# Editing an antibody Fv against a Salinigranum DUF7344 domain-containing protein

Target, the DUF7344 domain-containing protein (possibly one domain of it): MSSHSATVDAQLPTTETGLTADELFGVITTARRRNVLSVLSRHEGSVTLASLASTLEAGDSGQWSTPSVTLHHLVLPELERTNLVNRDGDAVVLTDGGESVAAWLDAVEAS

Starting Fv, numbered sequentially along each chain: VH: EVKLVESGPELKKPGETVKISCKASGFFFTPYDINWVKQAPGKGLKWMGWIDTGTGEPTYADDFKGRFAFSLETSASTAYLQINNLKNEDTATYFCARRIRSRRNLNYWGQGTTLTVSS VL: DIVMTQAPATLSVTPGDRVSLSCRASQSIDKYVYWYQQKSHESPRLLLKYTTTLASGIPSRFSGSGSGSDFTLTINSVEPEDVGMYYCQNFYNNVITFGGGTKLEIK

Predicted complex (target, then binder):
């Protein structure tokens, strides 16, 4: 059962994603997932898996030792399952829900 | 659900002032722009400008610099469009619409407020 | 300012037809074109983002193509509920510009 406050829940993009607050927190507690959403938010349209991996590796302060493998096997599957990103072959793109989560994260982290 | 709910229809006379509200719910108000879009009867969409919901700073399209003012009531998650010195050509439906600041599209729209200005 | 020109002004079709709506920009705008549908007495609804990306909840019969200055919205098999106005939109230098719209109607 979720233990987070009702005020934080009211501000989460639960409507835009179709996810419960618990599901959203479960997805975004991982720094790698937040990092992927942030990188994808800087692009309108799709980004190749290779380009995404390269960007994450270049901007990494030690969190991304094998970004292609980590993306493919650990990070993207959960983002895809929760419909925050879509994949078509090597193309990765934020969904509308993913865009809303990225915007929310930017607002919270900037404050 | 993400909702933008606008105030009800307005019937006004030339020279009067109107203030249209756009109440947002279902999203964190601060990281967006609220845009205003005019649609005269039988005509297309015309962008009027936006207000940054974080700073309260408005940006107006050239045709809407003057009698038009955007404002916020952040505590109520509400944006306002005020039109002063109303003219007959202000008769239109006015939509509010949300933009995520990193994006270039208007992804959620209010239901529109119909304004009729007639003598 | 960018001028967005849509053609045709009106398109009369039969359900099941494959149709294409044109949007041309007065200068190159890369792929920064967004498409909206407005049914009678309704607010606009976002259909397509960045030329090709479907917005959430939009049926796959809608697709977009183009780059530079020439863009196309395609409806693969028109359904009766697709009747309405279609607008293209650009965002350049903090200015949003809509095309004049294309009316889609059923014969």
């Amino acid at each position: 059962m979720s233990s987070h406050s009702a005020t934080v829940d009211a501000q989460l993009p639960t409507t835009e994603t179709g996810l419960t607050a618990d599901e959203l927190f479960g997805v975004i507690t991982t720094a790698r997932r937040r990092n992927v959403l942030s990188v994808l938010s800087r692009h309108e349209g799709s980004v190749t898996l290779a380009s995404l991996a390269s960007t994450l590796e270049a901007g990494d302060s030690g969190q991304w030792s094998t970004p292609s493998v980590t993306l493919h096997h650990l990070v993207l599957p959960e983002l895809e399952r929760t419909n925050l990103v879509n994949r078509d072959g090597d193309a990765v793109v934020l969904t509308d829900g993913g865009e809303s989560v990225a915007a929310w994260l930017d607002a919270v982290e900037a404050s | 659900e993400v909702k933008l709910v606008e105030s009800g229809p307005e019937l006004k006379k030339p020279g009067e002032t109107v203030k249209i509200s756009c109440k947002a719910s279902g999203f964190f108000f601060t990281p967006y722009d609220i845009n205003w879009v005019k649609q005269a009867p039988g005509k297309g969409l015309k962008w009027m400008g936006w207000i940054d919901t974080g700073t309260g700073e408005p940006t107006y399209a050239d045709d809407f610099k003057g009698r038009f003012a955007f404002s916020l009531e952040t505590s109520a998650s509400t944006a306002y469009l005020q039109i002063n010195n109303l003219k007959n050509e202000d008769t239109a439906t006015y939509f509010c619409a949300r933009r995520i600041r990193s994006r270039r599209n208007l992804n959620y729209w209010g239901q529109g407020t119909t304004l009729t200005v007639s003598s | 300012d960018i001028v967005m020109t849509q053609a045709p002004a009106t398109l009369s079709v039969t359900p099941g037809d494959r149709v294409s709506l044109s949007c041309r920009a007065s200068q190159s705008i890369d792929k920064y074109v967004y498409w909206y549908q407005q049914k009678s007495h309704e607010s606009p609804r976002l259909l397509l983002k960045y030329t090709t990306t479907l917005a959430s909840g939009i049926p796959s019969r809608f697709s977009g193509s183009g780059s530079g200055s020439d863009f196309t919205l395609t409806i693969n098999s028109v359904e009766p509920e697709d009747v309405g106005m279609y607008y293209c939109q650009n965002f350049y230098n903090n200015v949003i510009t809509f095309g004049g719209g294309t009316k889609l109607e059923i014969k």

All structures and outcomes here came from comparing predicted complexes, and none was measured.

## 1. VH 27, VH 108 and VL 34

The first mutant changed VH phenylalanine 27, VH tyrosine 108 and VL tyrosine 34 to lysine, and it ranked lower than the start. VH Lys27 rested against target Gln11, and VH Lys108 formed a salt bridge with target Asp96. However, VL Lys34 lost the tyrosine's hydrogen bond and packing with target Glu44, and as the pose shifted, VL Lys49 and Ser56 both let go of Asp96. Adding positive charge near an acidic surface was apparently not enough.

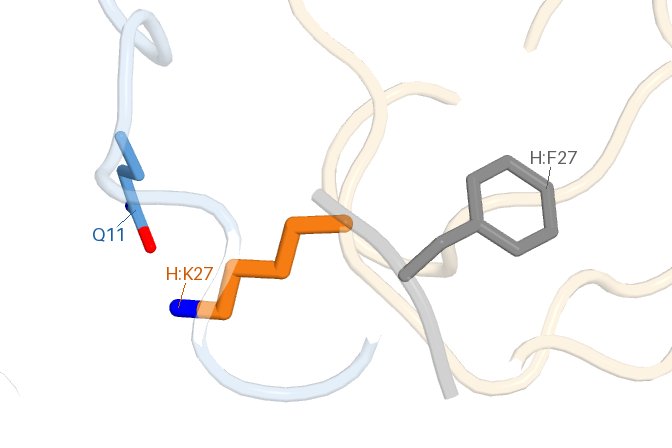
VH phenylalanine 27 to lysine beside target Gln11, with the old binder overlaid on the new pose (old side chain gray, new orange, target blue). The close-ups each come from a single predicted structure, whose polar contacts are dashed; only those that persist from model to model count as bonds in the text.

## 2. VH 27, 102 and 103

VH phenylalanine 27 to isoleucine, serine 102 to lysine and arginine 103 to glutamine gave a large predicted loss. The model could not place this mutant reliably. VH Arg103 had hydrogen-bonded to the backbone of target Ser41 and His43, packed against Glu44 and paired with Glu99. Glutamine is shorter and uncharged, making it the likeliest cause.

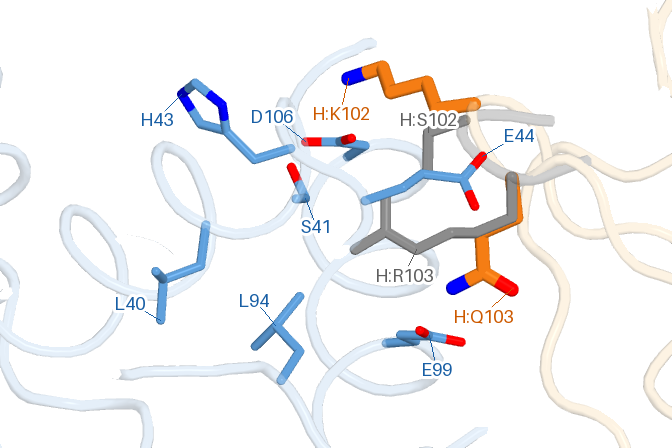
VH arginine 103 to glutamine and serine 102 to lysine, overlaid on the earlier pose near target Ser41, His43, Glu44 and Glu99.

## 3. VH 26, VH 103 and VL 50

With VH glycine 26 to methionine, VH arginine 103 to aspartate and VL tyrosine 50 to lysine, the Fv was far less likely to bind, by the model. No dependable pose emerged. Aspartate would plausibly be repelled by target Glu44 and Glu99, and the VL edit removed a ring that had lain against target Glu44 and Gly45.

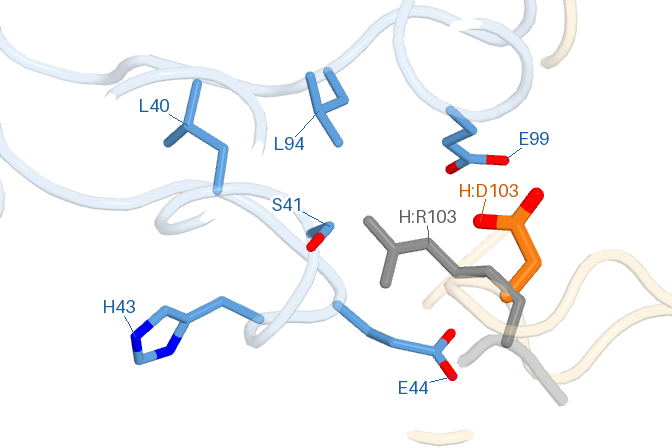
VH arginine 103 to aspartate, overlaid on the earlier pose near target Ser41, His43, Glu44 and Glu99.

## 4. VL 32, 50 and 56

VL tyrosine 32 to leucine, tyrosine 50 to leucine and serine 56 to glycine were together predicted to be harmful. VL Leu32 lost a faint contact with target Glu44, Leu50 reached Glu44 but not Gly45, and Gly56 kept the backbone hydrogen bond to target Asp96 without the packing. The pose moved and VH Arg104 paired with Glu44, which seemingly did not make up for the thinner VL contact.

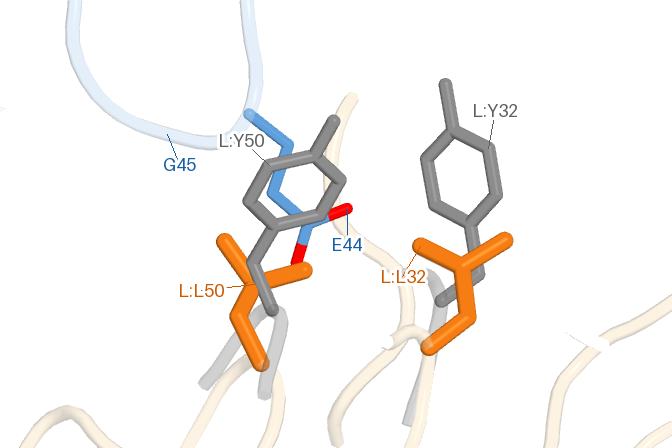
VL tyrosine 50 to leucine and tyrosine 32 to leucine near target Glu44 and Gly45.

## 5. VH 27, VH 108 and VL 50

This mutant combined VH phenylalanine 27 to proline, VH tyrosine 108 to tryptophan and VL tyrosine 50 to leucine, and ranked much lower. Its placement was uncertain. The two VH residues had only brushed target Gln11 and Glu16, so their contacts explain little, though proline may have distorted CDR-H1.

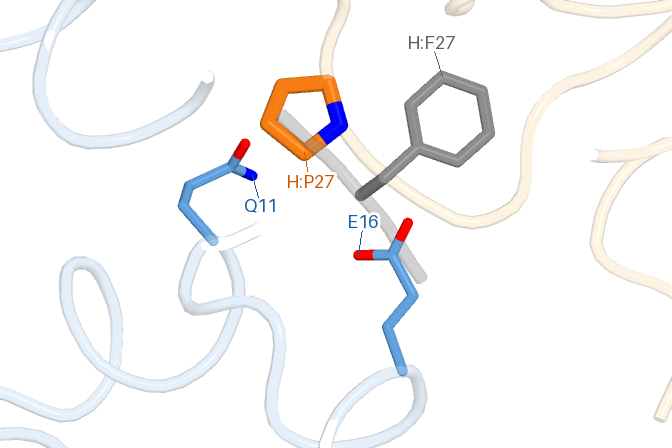
VH phenylalanine 27 to proline, overlaid on the earlier pose near target Gln11 and Glu16.

## 6. VH 28, 31 and 33

VH phenylalanine 28 to leucine, proline 31 to alanine and aspartate 33 to leucine produced a predicted gain, and this mutant became the working design. VH Leu28 kept the packing on target Trp104 and traded Gln11 for Ala10. VH Ala31 only grazed target Ala107, where proline had packed, and position 33 made no lasting contact either way.

Nearby, the VH Phe27 backbone gained a hydrogen bond to target Gln11, and VH Ile100 packed against target Ala103. Smaller side chains may have let CDR-H1 settle against the helix, though no single edit can be credited.

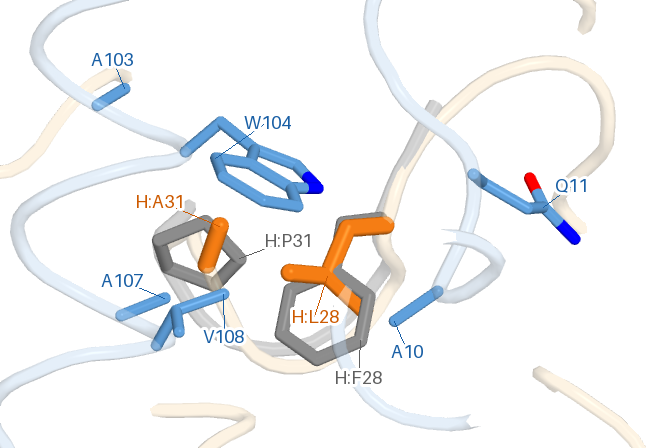
VH phenylalanine 28 to leucine and proline 31 to alanine near target Ala10, Gln11, Trp104 and Ala107.

## 7. VH 28, VL 49 and VL 56

A large predicted loss followed VH leucine 28 to glutamate, VL lysine 49 to valine and VL serine 56 to glutamine. The model found no convincing pose. Glutamate put a charge where leucine had met target Trp104, and valine could not reproduce the lysine's salt bridges with target Asp96 and Glu99. Either could have been costly.

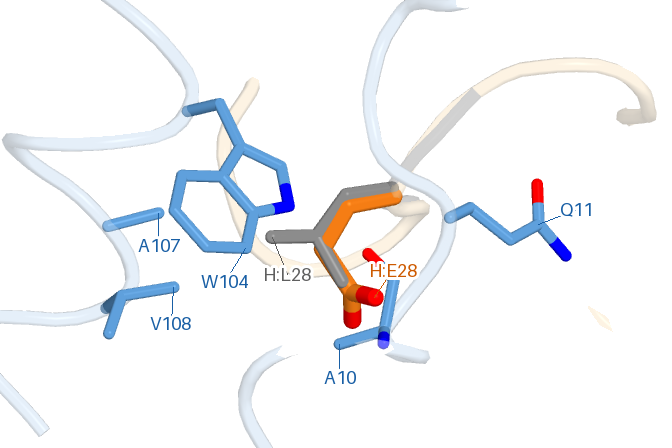
VH leucine 28 to glutamate, overlaid on the earlier pose near target Ala10 and Trp104.

## 8. VH 28, 32 and 103

VH leucine 28 to phenylalanine, tyrosine 32 to phenylalanine and arginine 103 to glutamine ranked far below the working design. The pose was again unresolved. Both phenylalanines could in principle still pack on target Trp104 and Ala103, so suspicion fell mainly on losing VH Arg103 and its salt bridge to target Glu99.

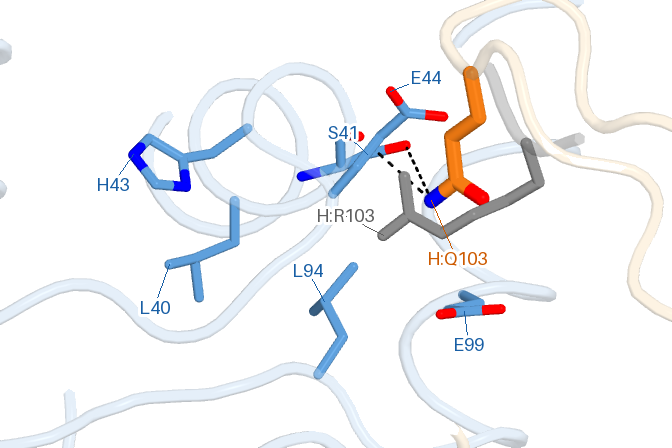
VH arginine 103 to glutamine near target Ser41, His43, Glu44 and Glu99.

## 9. VH 30, 101 and 105

VH threonine 30 to isoleucine, arginine 101 to lysine and asparagine 105 to arginine made the Fv more likely to bind, by the model, and were carried into the working design. VH Asn105 had made no stable contact, whereas Arg105 formed salt bridges with target Glu44, Asp96 and Glu99. Its long, positive side chain suited that acidic cluster and probably drove the gain, since VH Ile30 still only skimmed target Ala107 and Lys101 stayed clear.

In exchange, VL Lys49 gave up Glu99, VH Arg104 lost its backbone hydrogen bond to Glu44, and VH Ile100 left target Ala103.

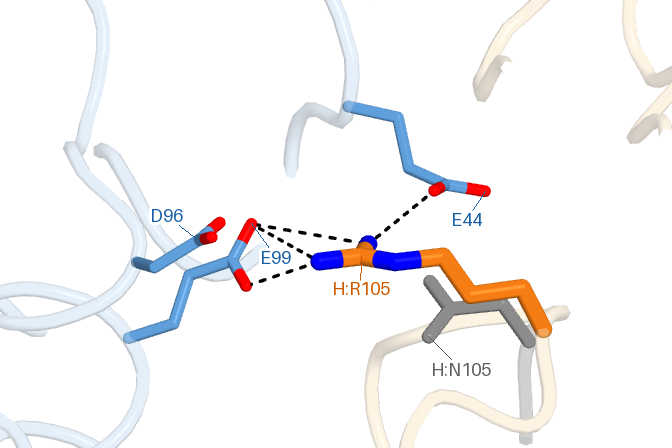
VH asparagine 105 to arginine near target Glu44, Asp96 and Glu99.

## 10. VH 32, 103 and 108

VH tyrosine 32 to phenylalanine, arginine 103 to glycine and tyrosine 108 to tryptophan were predicted to be very harmful. The aromatic swaps preserved their contacts with target Ala103 and Glu16. VH Gly103, however, kept only a glancing touch on target Glu44, and VH Arg105 lost target Asp96. This pointed more clearly to VH Arg103 as an anchor.

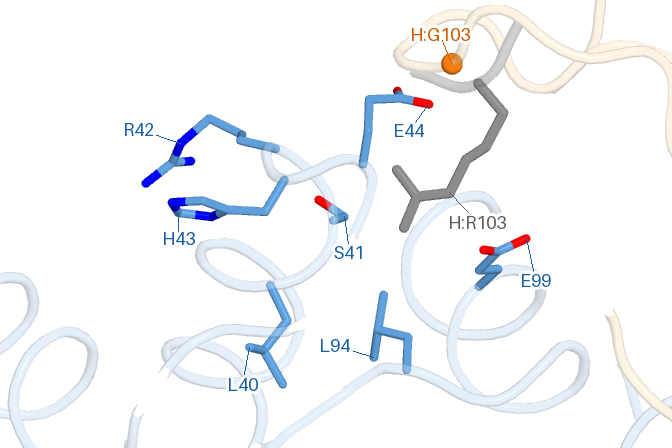
VH arginine 103 to glycine near target Ser41, His43, Glu44 and Glu99.

## 11. VH 26, 28 and 98

The mutant with VH glycine 26 to isoleucine, leucine 28 to isoleucine and arginine 98 to lysine ranked much lower. VH Lys98 kept the salt bridge to target Glu16 and Ile26 packed on target Thr15, but Ile28 no longer reached target Trp104. VH Glu1, Tyr32 and Ser102 also lost their contacts with target Thr15, Ala103 and Ser41, respectively. Two beta-branched residues may have reshaped CDR-H1.

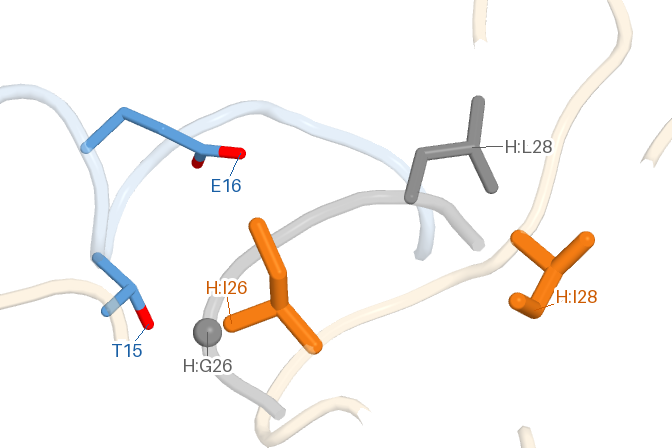
VH leucine 28 to isoleucine and glycine 26 to isoleucine near target Thr15 and Glu16, with the old binder overlaid on the new pose.

## 12. VH 104, VH 105 and VL 50

VH arginine 104 to glycine, VH arginine 105 to serine and VL tyrosine 50 to histidine brought a predicted loss. VL His50 still covered target Glu44 and Gly45, and the VH Gly104 backbone bonded to Glu44. VH Ser105 offered only a hydrogen bond to Glu44 in place of the arginine's salt bridges. That likely explained the drop, even though VL Lys49 regained target Glu99.

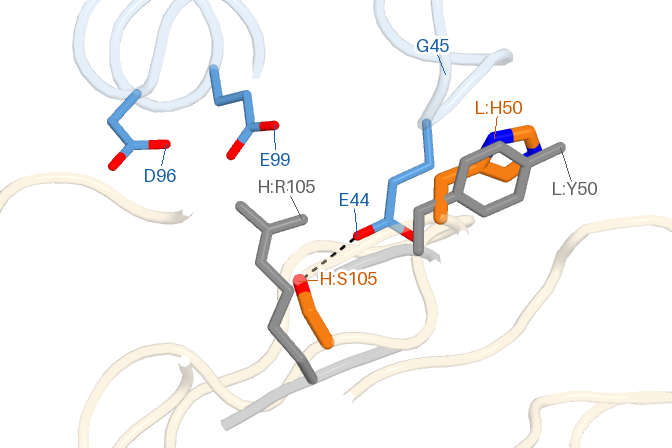
VH arginine 105 to serine and VL tyrosine 50 to histidine near target Glu44, Gly45, Asp96 and Glu99.

## 13. VH 98, VH 108 and VL 32

After VH arginine 98 to tyrosine, VH tyrosine 108 to aspartate and VL tyrosine 32 to arginine, the model rated binding far less likely. None of the new residues held a contact. The VH Arg98 salt bridge to target Glu16 vanished, and the nearby aspartate may have repelled that glutamate. VH Arg105 also lost target Glu44.

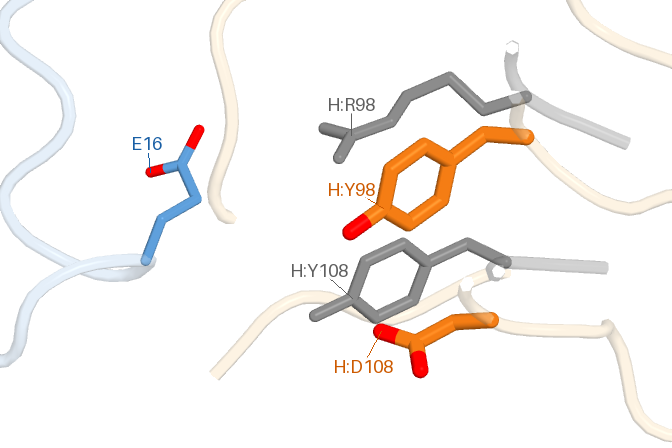
VH arginine 98 to tyrosine and tyrosine 108 to aspartate near target Glu16.

## 14. VH 31, VH 100 and VL 56

VH alanine 31 to lysine, VH isoleucine 100 to phenylalanine and VL serine 56 to asparagine ranked far lower. No trustworthy pose was found. VH Ala31 had sat near target Ala103 and Ala107, and VH Ile100 against target Glu99, so larger side chains may have crowded that helix.

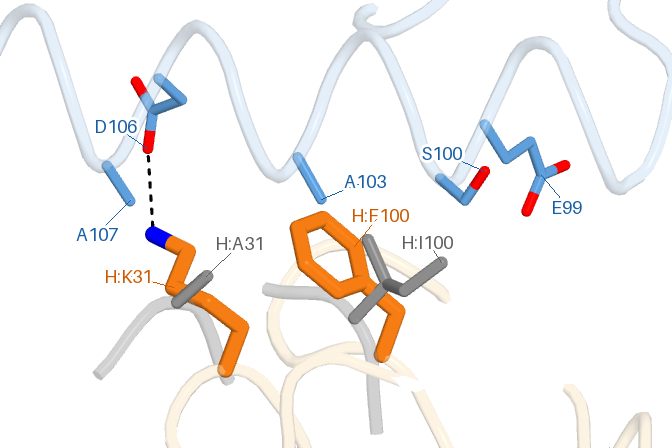
VH isoleucine 100 to phenylalanine and alanine 31 to lysine near target Glu99, Ala103 and Ala107.

## 15. VH 28, 30 and 105

VH leucine 28 to phenylalanine, isoleucine 30 to threonine and arginine 105 to asparagine, all returns to starting residues, were predicted to be harmful. VH Phe28 packed more widely than leucine, on target Gln11, Trp104 and Ala107, but Thr30 and Asn105 made no steady contact. Losing the salt bridges to target Glu44, Asp96 and Glu99 was the most plausible cause.

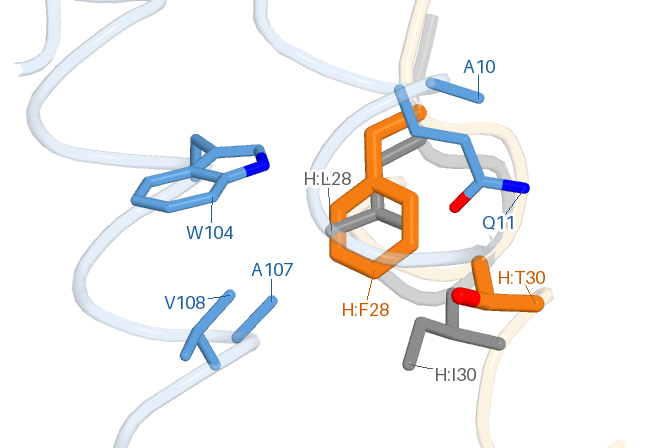
VH leucine 28 to phenylalanine and isoleucine 30 to threonine near target Gln11, Trp104 and Ala107.

## 16. VH 26, 27 and 32

VH glycine 26 to serine, phenylalanine 27 to methionine and tyrosine 32 to proline gave a large predicted loss. The model could not settle on a pose. Proline removed the ring that had packed on target Ala103, and a reshaped loop might also have broken the VH Phe27 backbone bond to target Gln11.

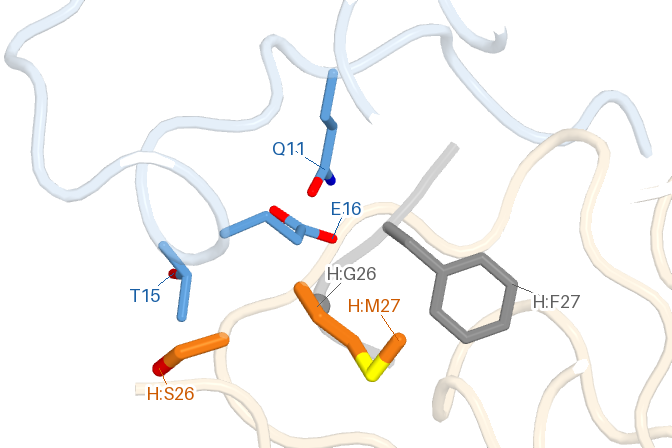
VH phenylalanine 27 to methionine and glycine 26 to serine near target Gln11, Thr15 and Glu16.

## The resulting design

Mutant 9 was the best overall and ranked far above the start, with a moderately confident predicted interface. It carried VH Leu28, Ile30, Ala31, Leu33, Lys101 and Arg105, with VL unchanged.

Final sequence: VH: EVKLVESGPELKKPGETVKISCKASGFLFIAYLINWVKQAPGKGLKWMGWIDTGTGEPTYADDFKGRFAFSLETSASTAYLQINNLKNEDTATYFCARRIKSRRRLNYWGQGTTLTVSS VL: DIVMTQAPATLSVTPGDRVSLSCRASQSIDKYVYWYQQKSHESPRLLLKYTTTLASGIPSRFSGSGSGSDFTLTINSVEPEDVGMYYCQNFYNNVITFGGGTKLEIK

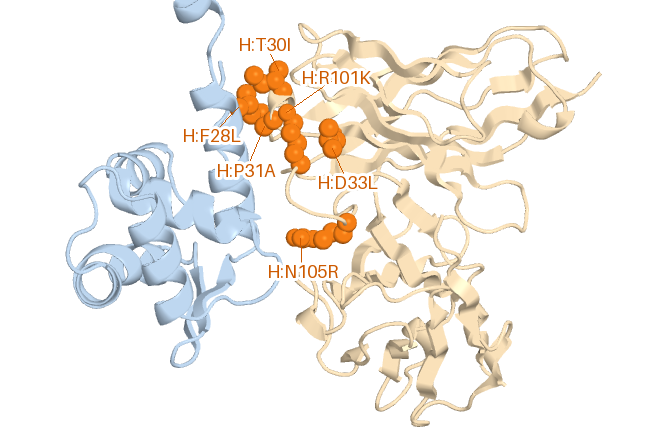
The whole final complex, with the target pale blue, the binder pale orange and the changed side chains as orange spheres.

## What this target wants

The predictions favored long, positive side chains aimed at the target's acidic residues: VH Arg103 and Arg105 at the Glu44, Asp96 and Glu99 cluster, VL Lys49 at Asp96, and VH Arg98 at Glu16. VH Arg103 also bonded to the backbone of target Ser41 and His43, and every mutant lacking it ranked far lower.

Around those charges, they favored VL Tyr34 and Tyr50 against target Glu44, VH Leu28 on target Trp104, the VH Tyr32 ring on target Ala103, and compact residues at VH 31 and 100.

They disfavored neutral or acidic replacements for those arginines, lysine in place of the two VL tyrosines, and new prolines or bulky residues in CDR-H1. Since every mutant combined several edits, these single-position preferences remain inferences.